Side chain recognition in a minibinder for a DUF5659 protein

The target, a DUF5659 domain-containing protein from unclassified Candidatus Dependentiae, is represented by this sequence: MYSKYYTAKSLKSMTWFIFGVFRNEENVAFGRTLDKNESLLEFFVSPNYEAHFLKVANYLSQKGYLFELKEKVNRLK

The starting design is a 68-residue minibinder: GEEIIAEFFDLFLEFAREQKGLDTDKINKDELRREFVEEAKKNDSEGYPEVFYRAFQKIISEARAEQG

Folding the sequences together gives this model.
């Protein structure tokens, strides 16, 4: 199965909420902190659920909790 | 703090209502909030990630049970 890969930044105080939301979305995405000092997050997204991932991510962006969401090539060290 | 914990509980309720279409008015929110705050106070040493996940799962489960 192919993985889609995204990065984003978050308000540091909201990281637990963001991951809690995605953890409870069934099989949509897996997220973790890439860089704690920059509040940089990475998301591994199921291609079949990418539209749902973007819907949730856009909700979080509209609330101001998530920003600079970017799709990237999954070649980070 | 206790206020930050209650705030995250309210944010999870909002998400359940707005994004999952669940009727959160039928669950005992005040009782769940108190339970969540008390559990978070008991497990403060490593932050609250597991407590937050359990609270959100319980909100979803109870709201779905009330909807059938």
């Amino acid at each position: 199965m192919y993985s889609k890969y995204y990065t984003a930044k978050s308000l540091k105080s909201m990281t637990w909420f963001i991951f809690g939301v995605f953890r409870n979305e069934e099989n949509v995405a897996f997220g973790r902190t890439l860089d704690k000092n920059e509040s940089l997050l990475e998301f591994f997204v199921s291609p079949n659920y990418e539209a749902h991932f973007l819907k949730v991510a856009n909700y979080l962006s509209q609330k101001g909790y998530l920003f600079e969401l970017k799709e990237k090539v999954n070649r980070l060290k | 703090g206790e206020e930050i914990i209650a705030e995250f509980f309210d944010l999870f309720l909002e998400f359940a209502r707005e994004q999952k279409g669940l009727d959160t008015d039928k669950i005992n929110k005040d009782e769940l909030r108190r339970e969540f705050v008390e559990e978070a106070k008991k497990n403060d040493s490593e932050g609250y990630p597991e407590v937050f996940y359990r609270a959100f799962q319980k909100i979803i489960s109870e709201a779905r049970a009330e909807q059938g």

The site is largely helical. Target M14, W16, F17 and V21 form a nonpolar surface that extends to V56 and Y59, bordered by polar R23, N24, E25 and K63. The binder meets it with helices 1 and 3. All structures and effects on binding here are presumably reasonable estimates from a model, not measurements. Each variant is compared with the working design, initially the starting sequence, and only beneficial variants are carried forward.

E14D+F15M, in helix 1, is predicted to be deleterious. Binder E14 originally forms a salt bridge with target K63, while F15 lies against target V21, V56 and Y59. The variant cannot be placed reliably; a flexible methionine may be a poor substitute for the broad ring.

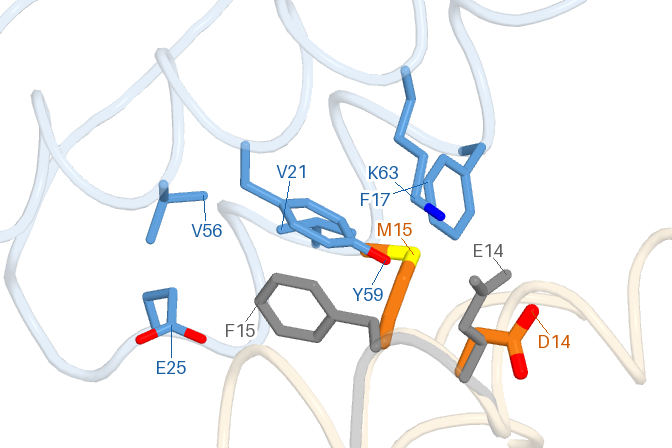
F15M and E14D, overlaid on the earlier pose near target V21, V56, Y59 and K63, with old side chains gray, new ones orange and target residues blue. These views use one predicted model apiece and draw its polar contacts as dashes; the discussion ignores those that don't recur across predictions.

For E18D+P49A, the prediction is neutral. The shorter D18 only grazes target Y59, and in helix 3, A49 trades proline's contact with target W16 for a faint one with R23. Neither original contact seems essential.

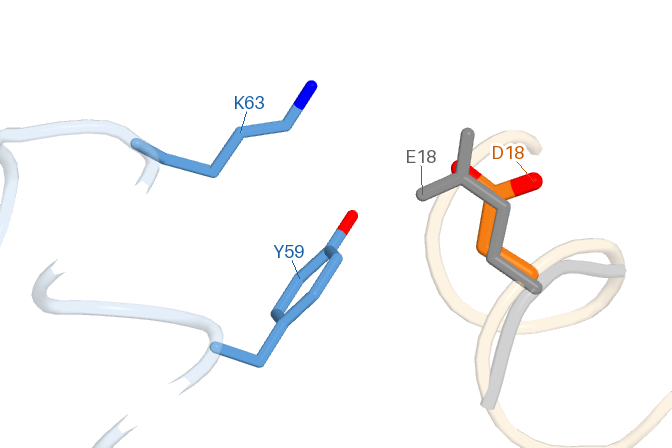
E18D beside target Y59 and K63.

F8Y+F12E is predicted to be deleterious. The original helix 1 phenylalanines cover target M14 and F17, respectively, and the variant has no dependable binding mode. Burying a glutamate against F17 would plausibly be costly, though the added hydroxyl may also contribute.

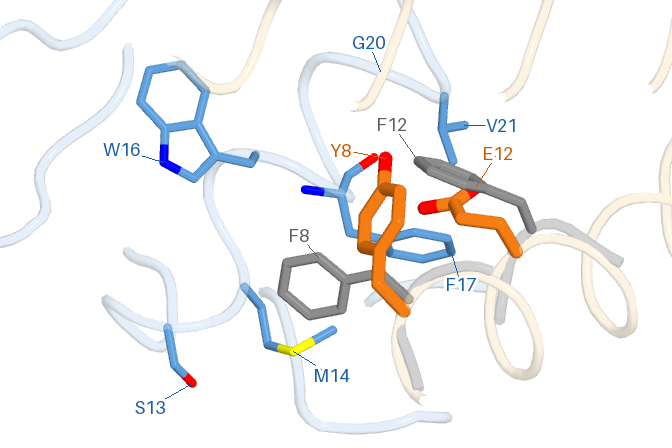
F8Y and F12E, overlaid on the earlier pose near target M14, W16 and F17.

E14Q+E50D+Y53D comes out neutral in the prediction. The salt bridges from binder E14 to target K63 and from E50 to target R23 both disappear, while D53 rests against R23 as the tyrosine did. These ion pairs appear dispensable, unless the new aspartate compensates.

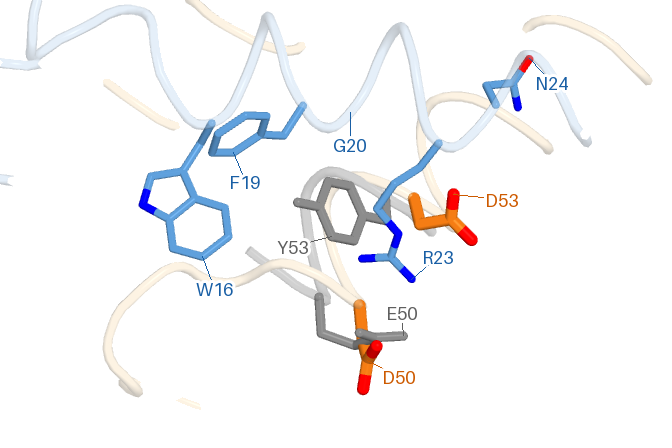
Y53D and E50D near target R23 and N24.

The pair E18K+E50D is predicted to be deleterious. Its placement is uncertain, so no new contacts can be read. Since E50D was tolerated in the previous variant, suspicion falls on the lysine, which puts positive charge beside target Y59 and near K63.

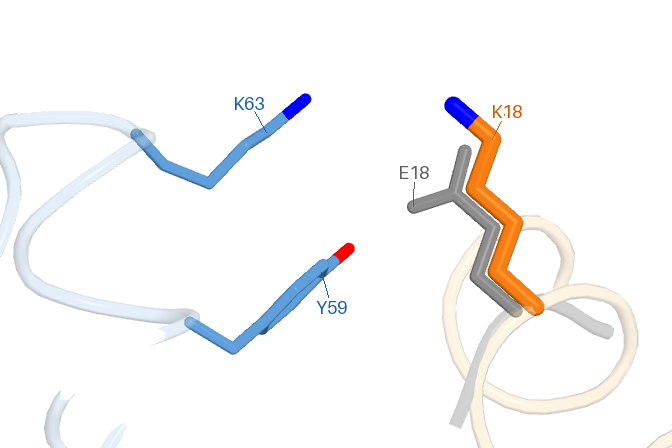
E18K with target Y59 and K63.

E18Q+K20P+F56L is expected to be deleterious. No reliable complex emerges. The edits alter binder contacts with target Y59, with E25, and with G20, V21 and N24, respectively. Proline both removes the K20 salt bridge and may distort helix 1, but its share cannot be separated.

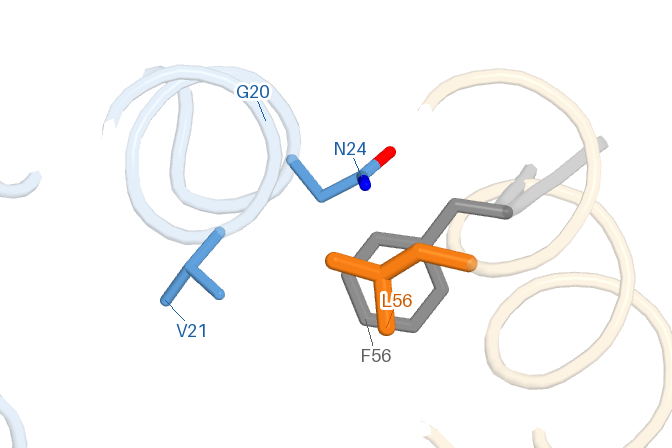
F56L beside target G20, V21 and N24.

With E14L+F15L+E18S, the predicted effect is deleterious. The model finds no convincing fit once helix 1 loses these acids and the ring facing target V21, V56 and Y59. Together with F15M, this suggests that position 15 prefers an aromatic, although neither edit stands alone.

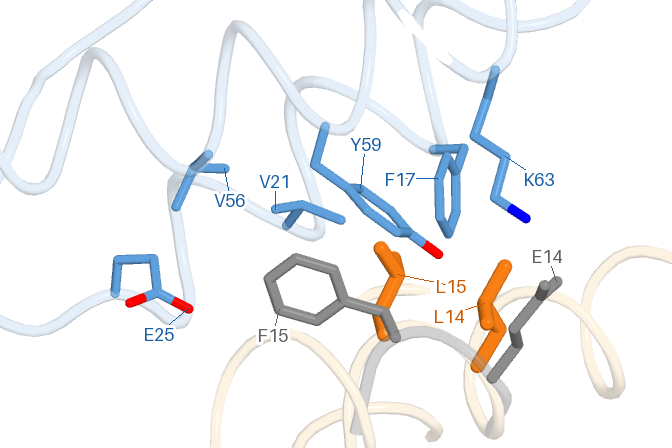
F15L and E14L, overlaid on the earlier pose near target V21, Y59 and K63.

Q19M+Y53S is predicted to be beneficial and becomes the working design. Where binder Q19 met only target Y59, methionine also reaches K55 and V56, plausibly because its nonpolar chain suits that surface. The small S53 retains contact with target R23. Elsewhere, binder F8 gains target F17 and S45 gains W16, while F56 leaves G20.

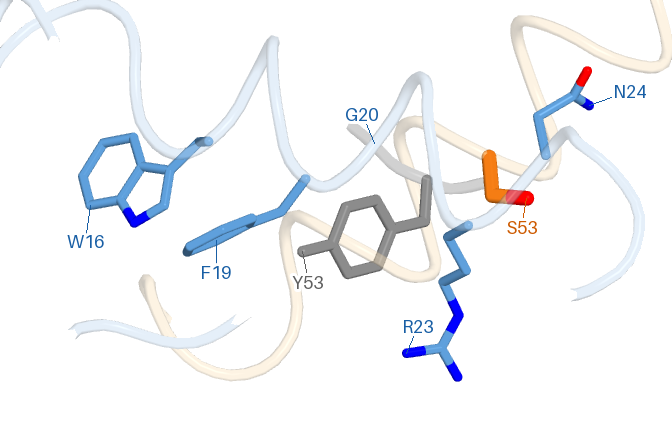
Y53S near target G20, R23 and N24.

F8V+P49G is neutral by prediction. Binder V8 keeps target F17 but gives up M14, and G49 remains marginal, like the proline. Binder F12 gains target G20. A smaller hydrophobe at position 8 thus seems tolerable.

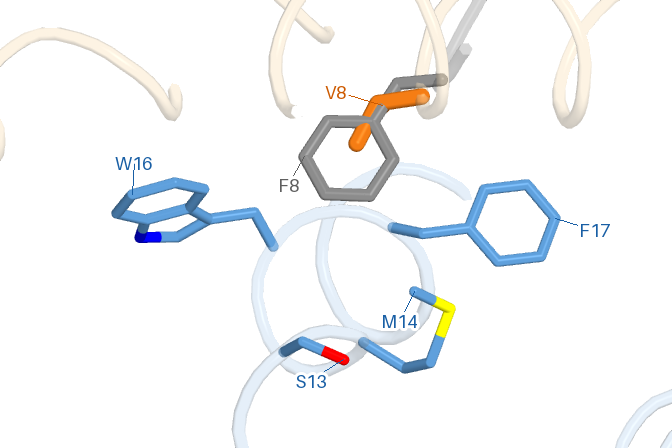
F8V among target S13, M14, W16 and F17.

The computed effect of E14D+M19F+Q57L is neutral. The new binder F19 adds target H52 to methionine's partners, and L57 meets target N24 as glutamine did. However, D14 loses the bridge to target K63, and binder F8 and S45 slip from target M14 and W16. Gains and losses may cancel.

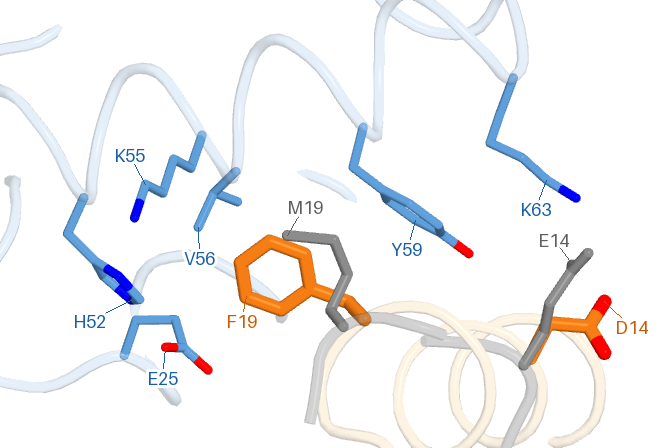
M19F and E14D near target H52, K55, V56, Y59 and K63.

L11A+F56L is predicted to be beneficial, and both edits are kept. Binder A11 releases target M14 but holds F17, while L56 preserves the contacts with target V21 and N24. Binder S53 now hydrogen bonds with N24, including its backbone, and F8 reaches target S13, although F15 loses V56. Smaller side chains may let the helices settle better. Evidently F56L can be accommodated, despite its earlier appearance alongside K20P.

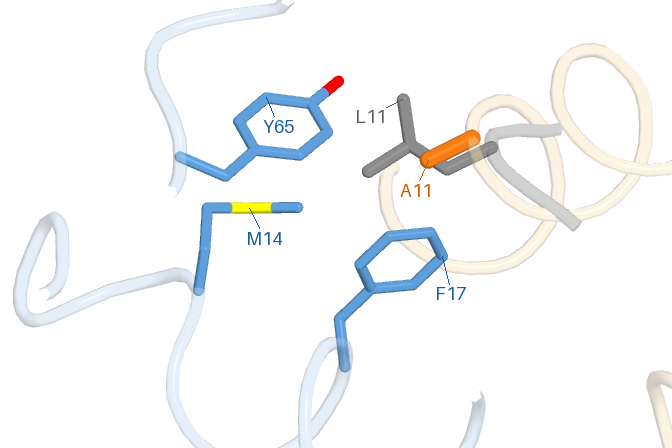
L11A beside target M14, F17 and Y65.

F15Y+E50R+Q67A yields a neutral prediction. Binder Y15 keeps the ring against target V21 and Y59 and adds a hydrogen bond to E25. Against this, R50 forfeits the salt bridge to target R23, and S53 loses part of its hold on N24. Position 67 makes no lasting contact in either form.

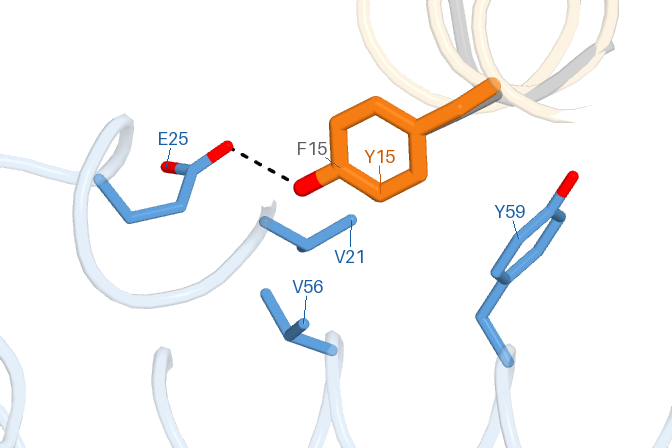
F15Y with target V21, E25, V56 and Y59.

I4A+S45E+A55G is predicted to be beneficial and joins the working design. Binder positions 4 and 55 have no persistent target partner before or after, and E45, in helix 3, lies against target W16 as serine did. The contacts do not explain the gain.

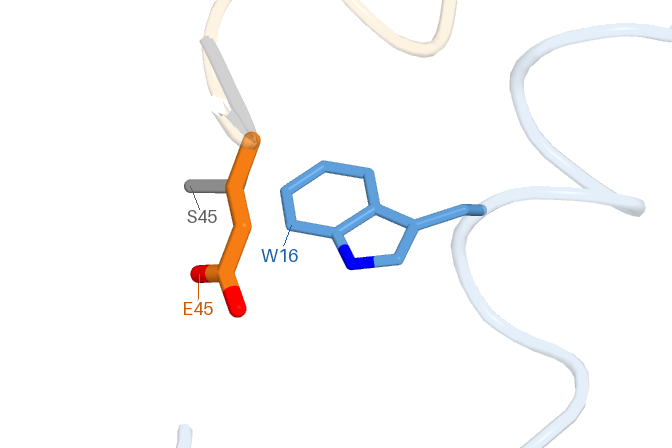
S45E next to target W16.

For F12M+E18D+F52I, the predicted effect is beneficial, so these edits are retained. Binder F52 met only target W16, whereas I52 also reaches F17 and G20; its compact branched chain may nest better over the glycine. Binder M12 keeps target F17 but releases V21, and D18 keeps a hydrogen bond to target Y59 while losing a salt bridge to K63. Binder F8 shifts from target S13 to W16, A11 gains Y65, and Q57 loses a hydrogen bond to N24.

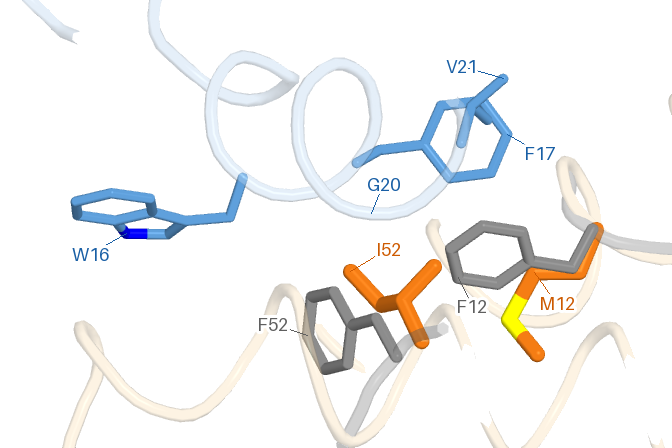
F52I and F12M facing target W16, F17, G20 and V21.

A11W+L56F is predicted to be strongly deleterious. Binder W11 exchanges target Y65 for M14, which binder F8 loses, and F56 adds target F17. Binder F15 and D18 even regain target V56 and K63. These contacts alone hardly account for so large a drop, but bulky rings converging on F17 may crowd the interface.

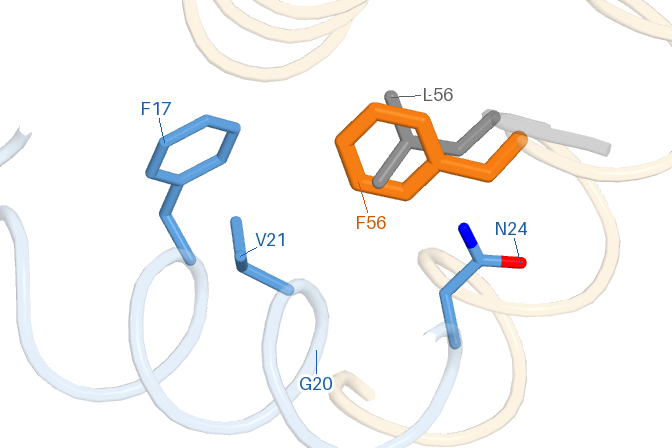
L56F near target F17, G20, V21 and N24.

K20Q+E45R+E50L is deleterious in the prediction. Binder Q20 loses the salt bridge to target E25, R45 scarcely reaches target W16, and L50 still contacts target R23 but cannot pair with its charge. Since other variants tolerate losing the E50 bridge, positions 20 and 45 are the likelier causes.

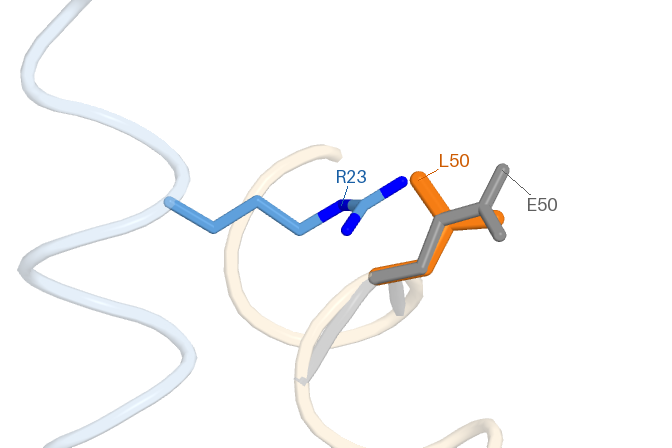
E50L beside target R23.

F8P+K20N is predicted to be strongly deleterious. Binder F8 spanned target M14, W16 and F17, whereas proline only brushes F17 and may disrupt helix 1. Binder N20 has no steady partner in place of target E25. Binder L56 also loses target V21, though Q57 recovers its hydrogen bond to N24.

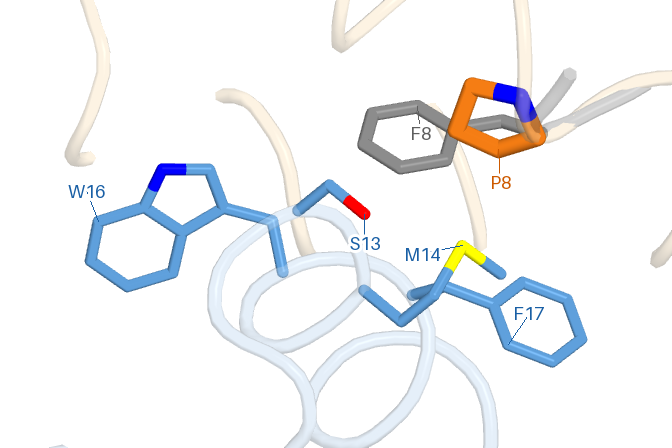
F8P by target S13, M14, W16 and F17.

The best design is the one reached with F12M+E18D+F52I, with a confidently modelled interface and predicted binding far better than at the start: GEEAIAEFFDAMLEFARDMKGLDTDKINKDELRREFVEEAKKNDEEGYPEVISRGLQKIISEARAEQG

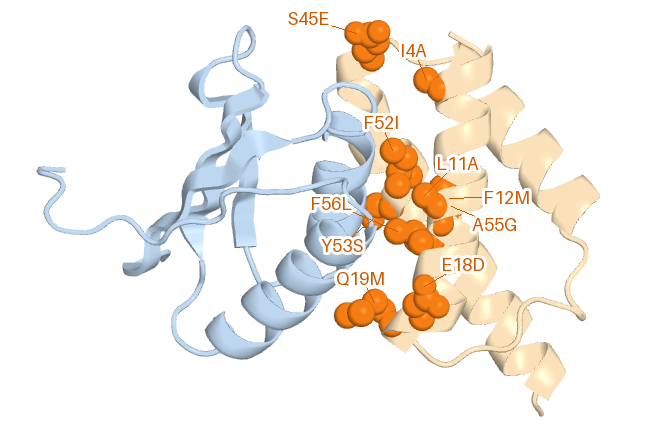
The final complex, with the target pale blue, the binder pale orange and side chains that differ from the start as orange spheres.

The predictions favor a closely fitted nonpolar core, although the grouped edits leave individual contributions uncertain. Target M14, W16, F17, G20 and V21 are best covered by a hydrophobe at binder position 8, a small residue at 11, and moderate side chains such as M12, I52 and L56. The patch around target Y59 favors an aromatic at binder 15, an acid at 18, and methionine or phenylalanine at 19.

At the rim, the predictions favor binder S53 hydrogen bonding to target N24, E45 beside target W16, and K20 paired with target E25; every variant replacing that lysine fares worse. The salt bridges from binder E14 and E50 appear more negotiable. The predictions discourage new prolines in helix 1, charge at position 12, lysine at 18, and large rings at 11 and 56 together.